The target is the iron donor protein CyaY from Alphaproteobacteria.

Target sequence: MGFKKGVQGVISLAMSTAPEKPPFDNFLEETFRFIQERLEEELGDTVEIDRTEDTLSIELEDGQHYYLSTMVIRESIGLSSPLSGRRTFYYDKEKNSWLSIRDNSDLYELLGEEFTTLCGATIRFD

Starting nanobody, numbered sequentially along the chain: QVQLQESGGGLVQPGGSLRLSCSASGSSVEDLVMGWYRQALGKQRELVANIFYRDRTRYIDSVKGRFTISRDNAKNMVYLQMNSLKPEDTAVYFCNAFDYSDDEFGDDGDYWGQGTQVTVSS

Folding the sequences together gives this model.
Amino acid sequence: MGFKKGVQGVISLAMSTAPEKPPFDNFLEETFRFIQERLEEELGDTVEIDRTEDTLSIELEDGQHYYLSTMVIRESIGLSSPLSGRRTFYYDKEKNSWLSIRDNSDLYELLGEEFTTLCGATIRFD
Amino acid sequence: QVQLQESGGGLVQPGGSLRLSCSASGSSVEDLVMGWYRQALGKQRELVANIFYRDRTRYIDSVKGRFTISRDNAKNMVYLQMNSLKPEDTAVYFCNAFDYSDDEFGDDGDYWGQGTQVTVSS
Repeated sequence: MGFKKGVQGVISLAMSTAPEKPPFDNFLEETFRFIQERLEEELGDTVEIDRTEDTLSIELEDGQHYYLSTMVIRESIGLSSPLSGRRTFYYDKEKNSWLSIRDNSDLYELLGEEFTTLCGATIRFD
Repeated sequence: QVQLQESGGGLVQPGGSLRLSCSASGSSVEDLVMGWYRQALGKQRELVANIFYRDRTRYIDSVKGRFTISRDNAKNMVYLQMNSLKPEDTAVYFCNAFDYSDDEFGDDGDYWGQGTQVTVSS
């Protein structure tokens, strides 16, 4: 939710509040760190990863690019995949899974399948 | 052009109940991700609950078991039943709709109501 919204969605009230880092921000950062660490462990120098507080950028050797971003207010992750396009995922605590808001498909399964396809090695996020 | 209007807020004692309603026009609530958010004085707006595809629901920990989100597709309404209310639930509550059908509508696909005040005070 760092993006522009209408007047009532600009979060003008947020400018009047004391900065307080929501606990979910920490969980999002940990999620992105986990994804980065798994990819670096499996792919090493063949992948170039750039992580910020709210983004994860993954470039493969062939120039294909994955981009993940946080949607903090929604407690969600946005994904841009060169294979499957754009998707938004929410966290389901009972399943301990990131699920697509469209069809409840699993983020880690999608990433594992796509990176395995693109890189030729079995990659899992379990 | 989705338009949302909340109602049902008010003053209630701790342990009490309220039911918030959100009337939608311009699109069917069954085609949208619907949610309730709240903003307490001096704090950032936070998620409370969502209702997703096939009525799958999500709640933040502090309201789970006490609040229930639901929708009535025939009336184009979304509800938040709030039970066992606590002073920390005091906030302006906003209805939100998100149109997930277009990947280009990231945050631009959000629609918000004007908000309804809930005050839990002894």

Every structure and binding outcome here was predicted by computation, and none was measured.

## Mutant 1: R56I

Binder Arg56, in CDR2, hydrogen-bonded to target Tyr90 and formed a salt bridge with Asp92, though it lay near the like-charged Lys95. Our calculations indicated that R56I disfavored complex formation. No reliable pose emerged, perhaps because the starting design depended on polar contacts that isoleucine cannot make. The starting design remained the incumbent.

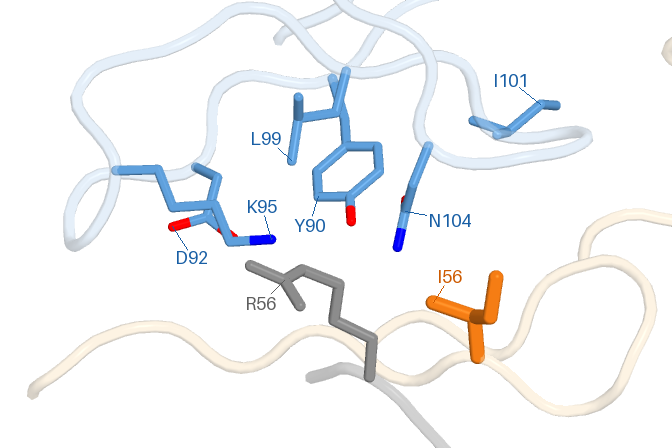
R56I near target Tyr90, Asp92 and Lys95, with the old side chain gray, the new one orange and target residues blue. Only one of the repeated predictions is pictured each time, with dashes for its possible hydrogen bonds; the description keeps to bonds found in a majority of the models.

## Mutant 2: D110Q

In CDR3, binder Asp110 formed a salt bridge with Arg74, on a target helix. As a variant of the incumbent, D110Q was predicted to be a weaker binder. Its placement was uncertain. Glutamine is polar but neutral, so the missing charge was a likely cause.

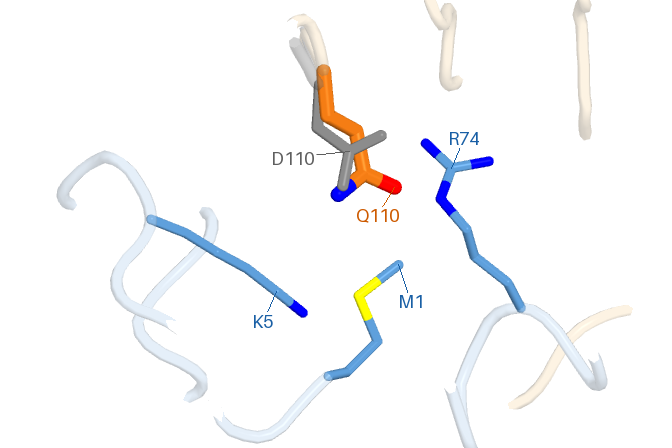
D110Q, laid onto the earlier pose, near target Arg74.

## Mutant 3: F52W

Phe52, in the binder's CDR2, rested against target Tyr90 and Ile101. The F52W variant's predicted affinity decreased, and no convincing complex was found. The larger indole may have fitted poorly where a phenyl ring had sat.

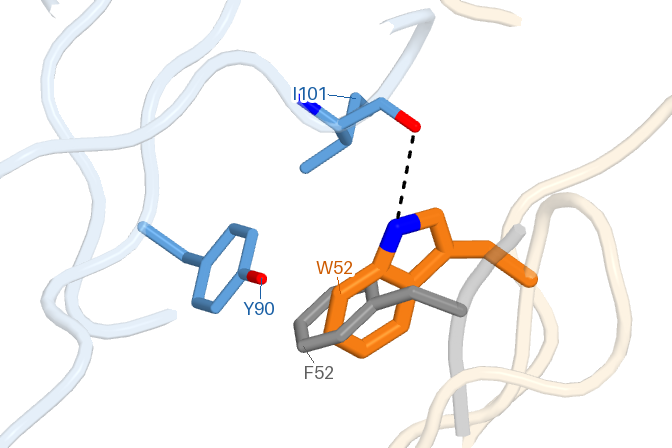
F52W beside target Tyr90 and Ile101.

## Mutant 4: F98W

Binder Phe98, in CDR3, lay against target Arg74 and Ile101. Carrying F98W, the nanobody was predicted to bind better than the incumbent. Tryptophan kept both contacts and reached target Met71 and Thr88. The broader ring probably buried enough surface to outweigh binder Asp103's lost contacts with target Arg86 and Arg102. This mutant became the incumbent.

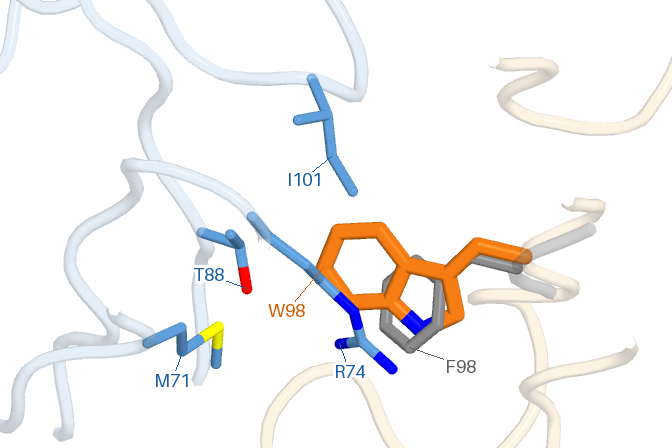
F98W among target Met71, Arg74, Thr88 and Ile101.

## Mutant 5: T57V

Binder Thr57, in CDR2, had no persistent contact with the target. The T57V variant, set against the incumbent, was a stronger binder in the model. Valine made no steady contact either, but binder Tyr53 gained packing with target Ile101, while binder Arg56 and Tyr100 hydrogen-bonded to the target backbone at Arg102 and Thr88, respectively. Replacing a hydroxyl with a methyl may have indirectly improved the loop's position. The change was kept.

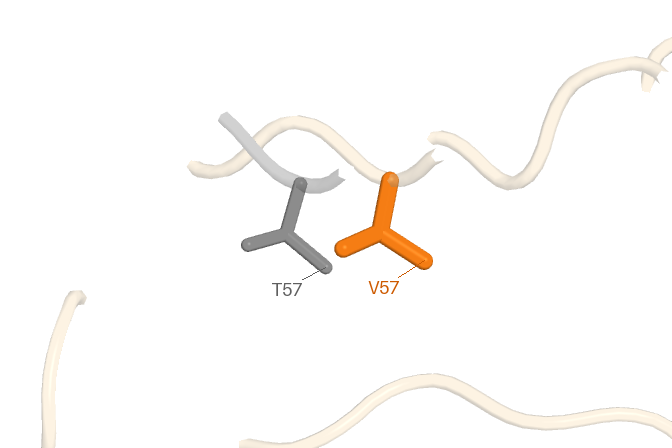
T57V, with no target residue close enough to draw.

## Mutant 6: Y53F

Tyr53, in the binder's CDR2, packed against target Ile101 and Arg102. Between Y53F and the incumbent, the predicted advantage went to the incumbent. Phenylalanine kept both contacts, but hydrogen bonds vanished from binder Asn96 to target Arg74 and from binder Tyr100 to target Thr88. The local contacts did not explain why the hydroxyl mattered.

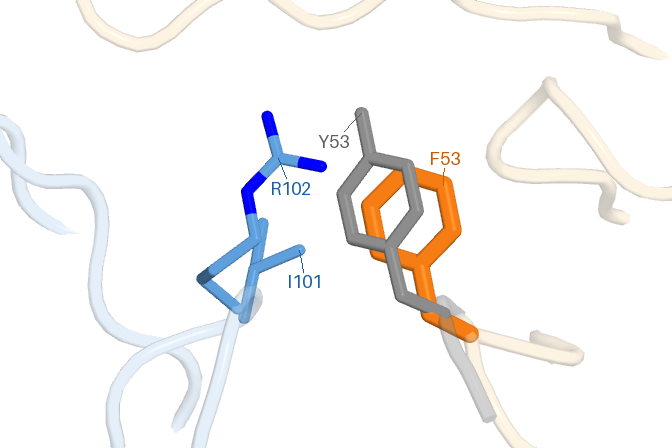
Y53F beside target Ile101 and Arg102.

## Mutant 7: D102G

Binder Asp102, in CDR3, formed a salt bridge with target Arg102. Our calculations indicated that D102G disfavored binding. Glycine made no lasting contact, and despite new packing elsewhere, binder Arg56 lost its hydrogen bonds to the backbone of target Ile101 and Arg102. The charge pair had probably helped hold this target loop against the nanobody.

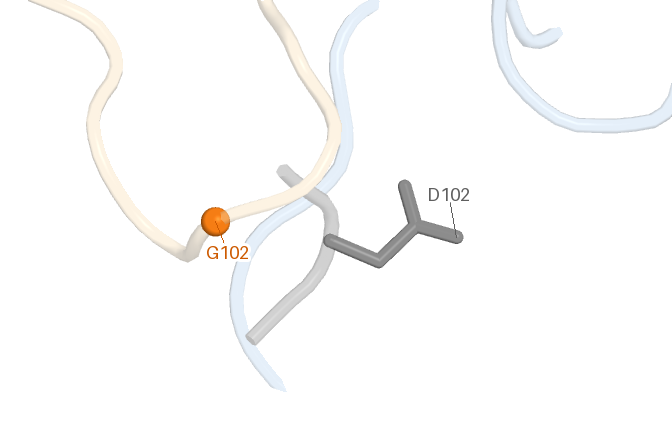
D102G, with the old binder laid onto the new pose and no target residue close enough to draw.

## Mutant 8: D110S

Binder Asp110 still paired with target Arg74. As a variant of the incumbent, D110S was predicted to be a much weaker binder. Serine only grazed Arg74, the pose shifted, and binder Tyr53 and Arg56 lost contacts with the target's Ile101 loop. With glutamine also disfavored, the negative charge appeared to be what counted.

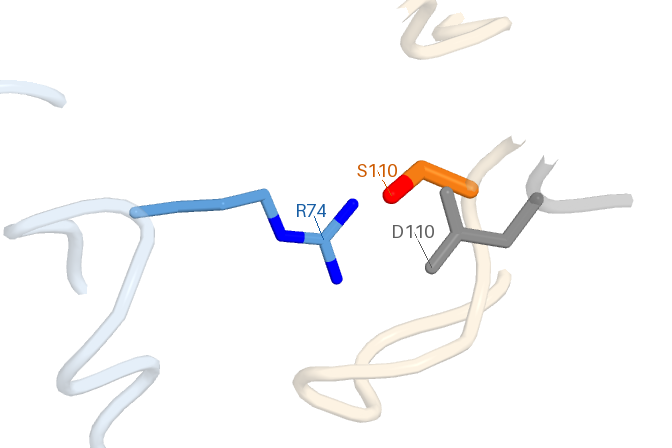
D110S near target Arg74.

## Mutant 9: D108H

Another CDR3 aspartate, binder Asp108, formed a salt bridge with Arg86 on a target strand. The D108H variant's computed affinity fell sharply. Histidine found no steady partner, and binder Tyr53 moved from target Ile101 toward Asp103 and Asn104. A mostly neutral ring was presumably a poor substitute for a carboxylate facing arginine.

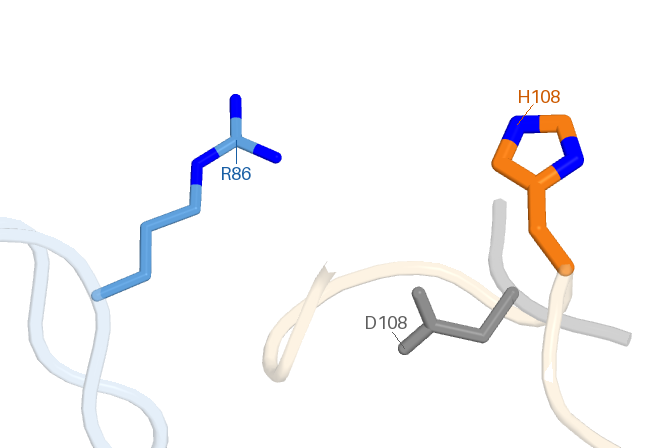
D108H near target Arg86.

## Mutant 10: F52T

Binder Phe52 bridged target Tyr90 and Ile101. Carrying F52T, the nanobody was expected to bind far worse than the incumbent, and it had no dependable pose. Small, polar threonine probably left this hydrophobic patch uncovered. Together with F52W, this suggested a site sized for phenylalanine.

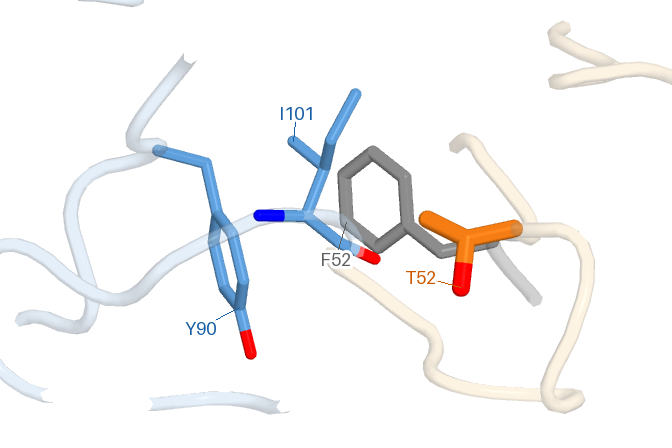
F52T, laid onto the earlier pose, near target Tyr90 and Ile101.

## Mutant 11: D102N

This change revisited binder Asp102, the salt-bridge partner of target Arg102. The D102N variant, set against the incumbent, was a far weaker binder in the prediction. Asparagine held no steady contact, and binder Arg56 left the target's Ile101 loop for Asp92 and Lys95. Asparagine nearly matches aspartate in shape, which implicated the charge, although the contacts did not explain why the penalty exceeded glycine's.

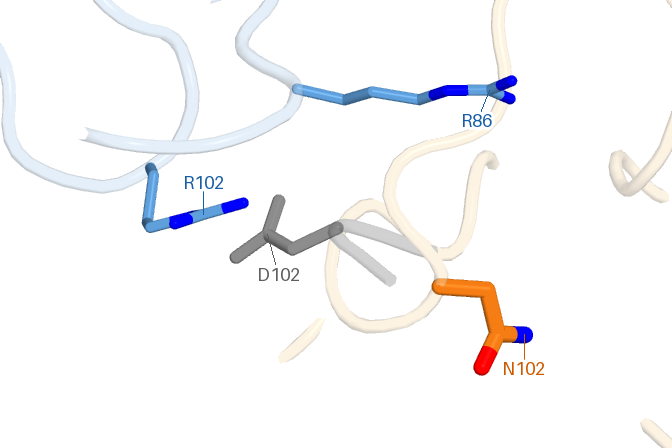
D102N near target Arg86 and Arg102.

## Mutant 12: W98F

Binder Trp98 touched target Met71, Arg74 and Thr88, and W98F restored the original residue. In predicted binding, the incumbent had a large advantage. Phenylalanine reached only Arg74, and contacts elsewhere disappeared, including the hydrogen bond from binder Asn96 to that arginine. The reversal supported the inference that the larger ring filled this site better.

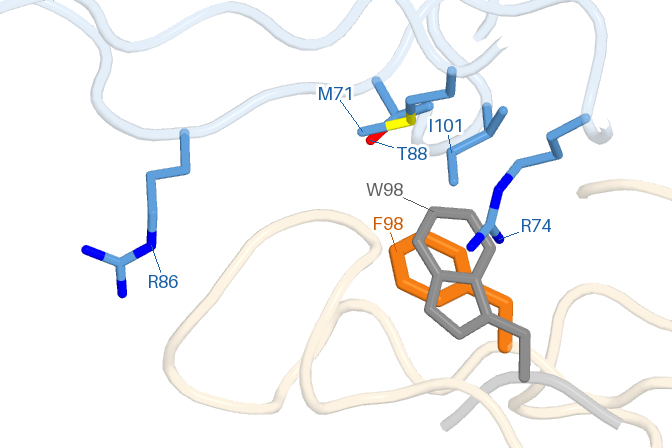
W98F among target Met71, Arg74, Thr88 and Ile101.

## Mutant 13: R56K

Binder Arg56 now hydrogen-bonded to the backbone of target Ser100, Ile101 and Arg102, and also to Asn104. Our calculations indicated that R56K strongly disfavored complex formation. Lysine settled against target Tyr90 and Asp92, forming a salt bridge with the latter, while binder Lys64 lost its bridge to target Glu94. Positive charge alone seemed insufficient, since lysine cannot spread hydrogen bonds as arginine does.

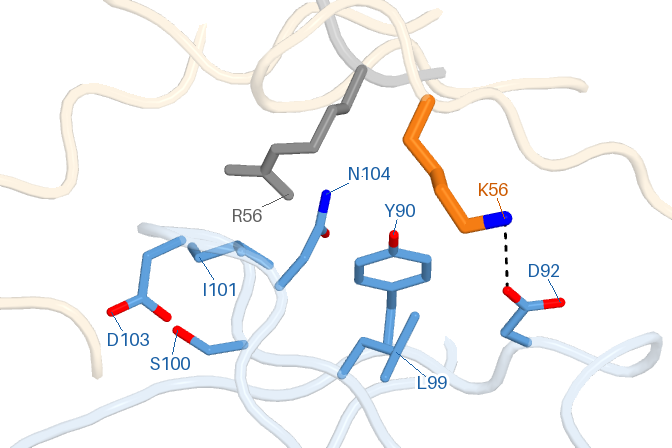
R56K near target Tyr90, Asp92, Ser100, Ile101 and Asn104.

## Mutant 14: R58F and S101A

Binder Arg58, in CDR2, hydrogen-bonded to the backbone of target Arg74 and Glu75 and leaned on Tyr90. Binder Ser101, in CDR3, bonded through its backbone to target Arg86. With R58F and S101A, the nanobody was predicted to be much weaker than the incumbent, and it could not be placed reliably. Phenylalanine cannot replace arginine's hydrogen bonds, whereas alanine retains a backbone, so R58F was the likelier cause, but neither change was isolated.

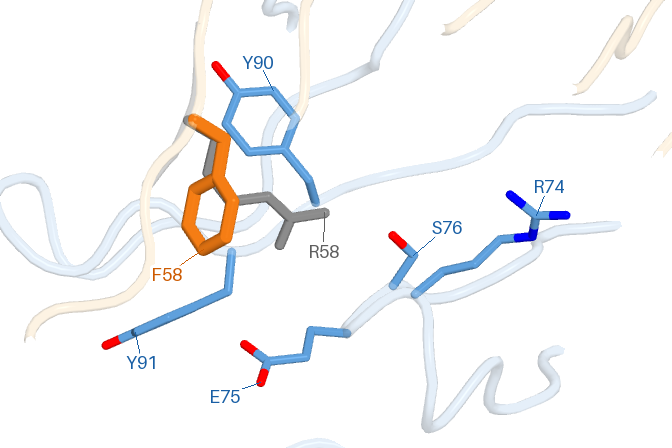
R58F, laid onto the earlier pose, near target Arg74, Glu75 and Tyr90.

## Mutant 15: Y100D

Binder Tyr100, in CDR3, packed against target Arg86, Thr88, Ile101 and Arg102 and hydrogen-bonded to Thr88. The Y100D variant's predicted affinity increased. Aspartate formed salt bridges with both arginines while still touching Ile101 and bonding to Thr88. Charge probably suited this basic patch better than an aromatic ring did. Binder Tyr37, Tyr53 and Gly106 gained hydrogen bonds, though Trp98 lost target Met71 and Thr88. This mutant became the incumbent.

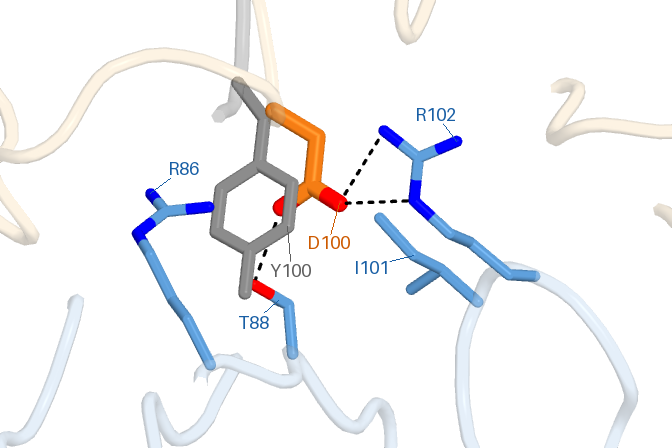
Y100D, with the old binder laid onto the new pose, among target Arg86, Thr88, Ile101 and Arg102.

## Mutant 16: Y53F

Binder Tyr53 now hydrogen-bonded to target Arg102, besides packing against it and Ile101. Carrying Y53F, the nanobody was computed to bind worse than the incumbent. The packing survived, but that bond disappeared, as did others to target Val72, Ile73 and Thr88. Because Y53F had also been disfavored before the Arg102 bond appeared, the hydroxyl may have helped the wider fit too.

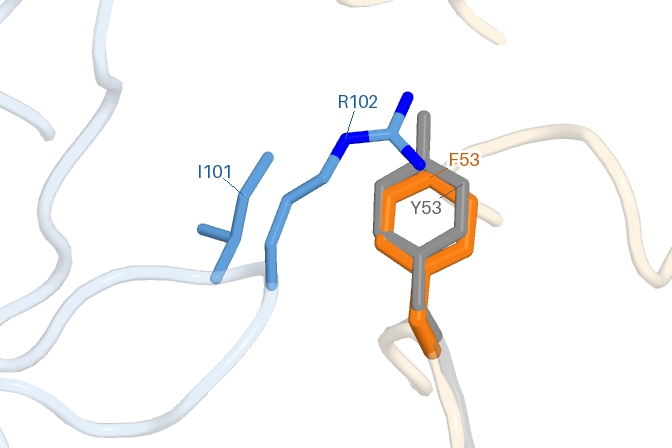
Y53F against target Ile101 and Arg102.

## Mutant 17: R56I and G106N

Binder Arg56 bonded to the backbone of target Arg102 and touched Asp103 and Asn104, while binder Gly106, in CDR3, bonded through its backbone to target Arg74. The variant with R56I and G106N, set against the incumbent, was predicted to bind more strongly. Isoleucine packed against target Tyr90, Asp103 and Asn104, and asparagine kept the backbone bond. Binder Tyr53 gained a backbone-to-backbone hydrogen bond with target Ile101.

R56I alone had been disfavored in the starting design, so either the intervening changes made isoleucine acceptable or G106N compensated for it. Neither could be credited separately, and both were carried forward.

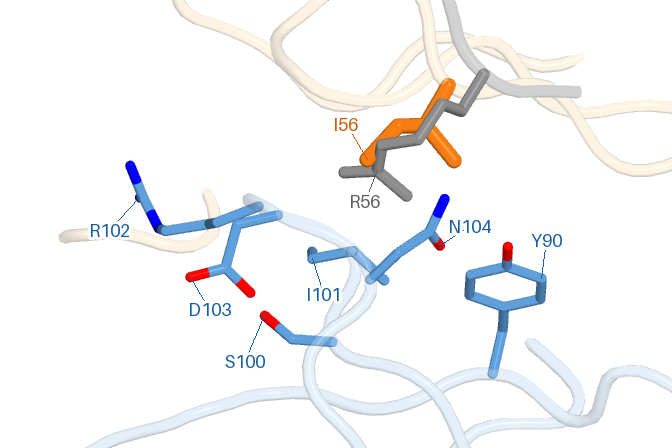
R56I near target Tyr90, Ile101, Asp103 and Asn104.

## Mutant 18: W98G

Binder Trp98 now packed only against target Arg74. Between W98G and the incumbent, predicted binding heavily favored the incumbent. Glycine scarcely reached Arg74, and binder Tyr37, Asn106 and Asp107 lost contacts with target Ile73, Arg74 and Met71, respectively. The indole had probably supported its neighbors as well as covering the arginine.

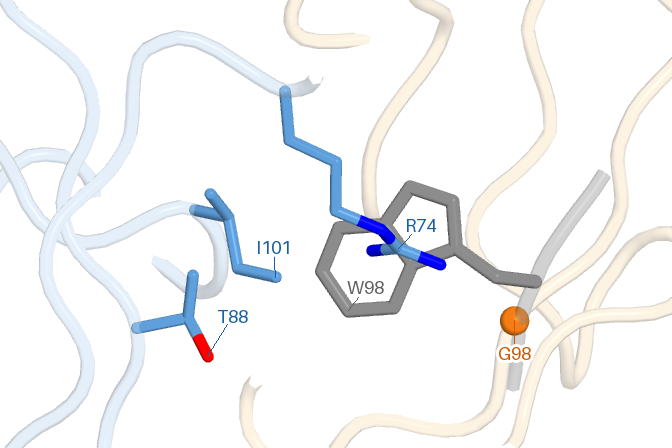
W98G near target Arg74, Thr88 and Ile101.

## The final design

The best design was mutant 17, carrying R56I, T57V, F98W, Y100D and G106N. It had a confidently modelled interface and was predicted to bind far better than the starting nanobody.

Final sequence: QVQLQESGGGLVQPGGSLRLSCSASGSSVEDLVMGWYRQALGKQRELVANIFYRDIVRYIDSVKGRFTISRDNAKNMVYLQMNSLKPEDTAVYFCNAWDDSDDEFNDDGDYWGQGTQVTVSS

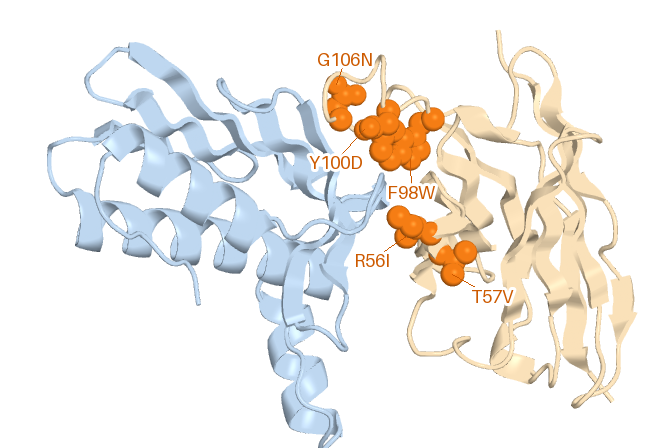
The final complex, with the target pale blue, the binder pale orange and side chains that differ from the start as orange spheres.

The predictions favored an acidic CDR3 facing target Arg74, Arg86 and Arg102. Binder Asp107 and Asp110 paired with Arg74, and Asp100 with Arg102. Asp102 and Asp108 were also favored, though their salt bridges were seen only in earlier models.

Aromatic packing complemented those charges: binder Phe52 against target Tyr90 and Ile101, Tyr53 against Ile101 and Arg102, and Trp98 against Arg74. Binder Arg58 hydrogen-bonded to the target backbone at Arg74 and Glu75. Val57 seemed to help indirectly, while isoleucine at binder position 56 was favored only alongside other changes. Binder Phe105 covered the target patch around Met71, and framework Tyr37, Leu47, Asp61 and Lys64 met target Ile73, Glu75, Lys93 and Glu94, respectively, though none of these binder residues was varied.

The predictions argued against neutralizing binder aspartates 102, 108 or 110, resizing Phe52, removing Tyr53's hydroxyl, shrinking Trp98, placing lysine at position 56, or combining R58F with S101A.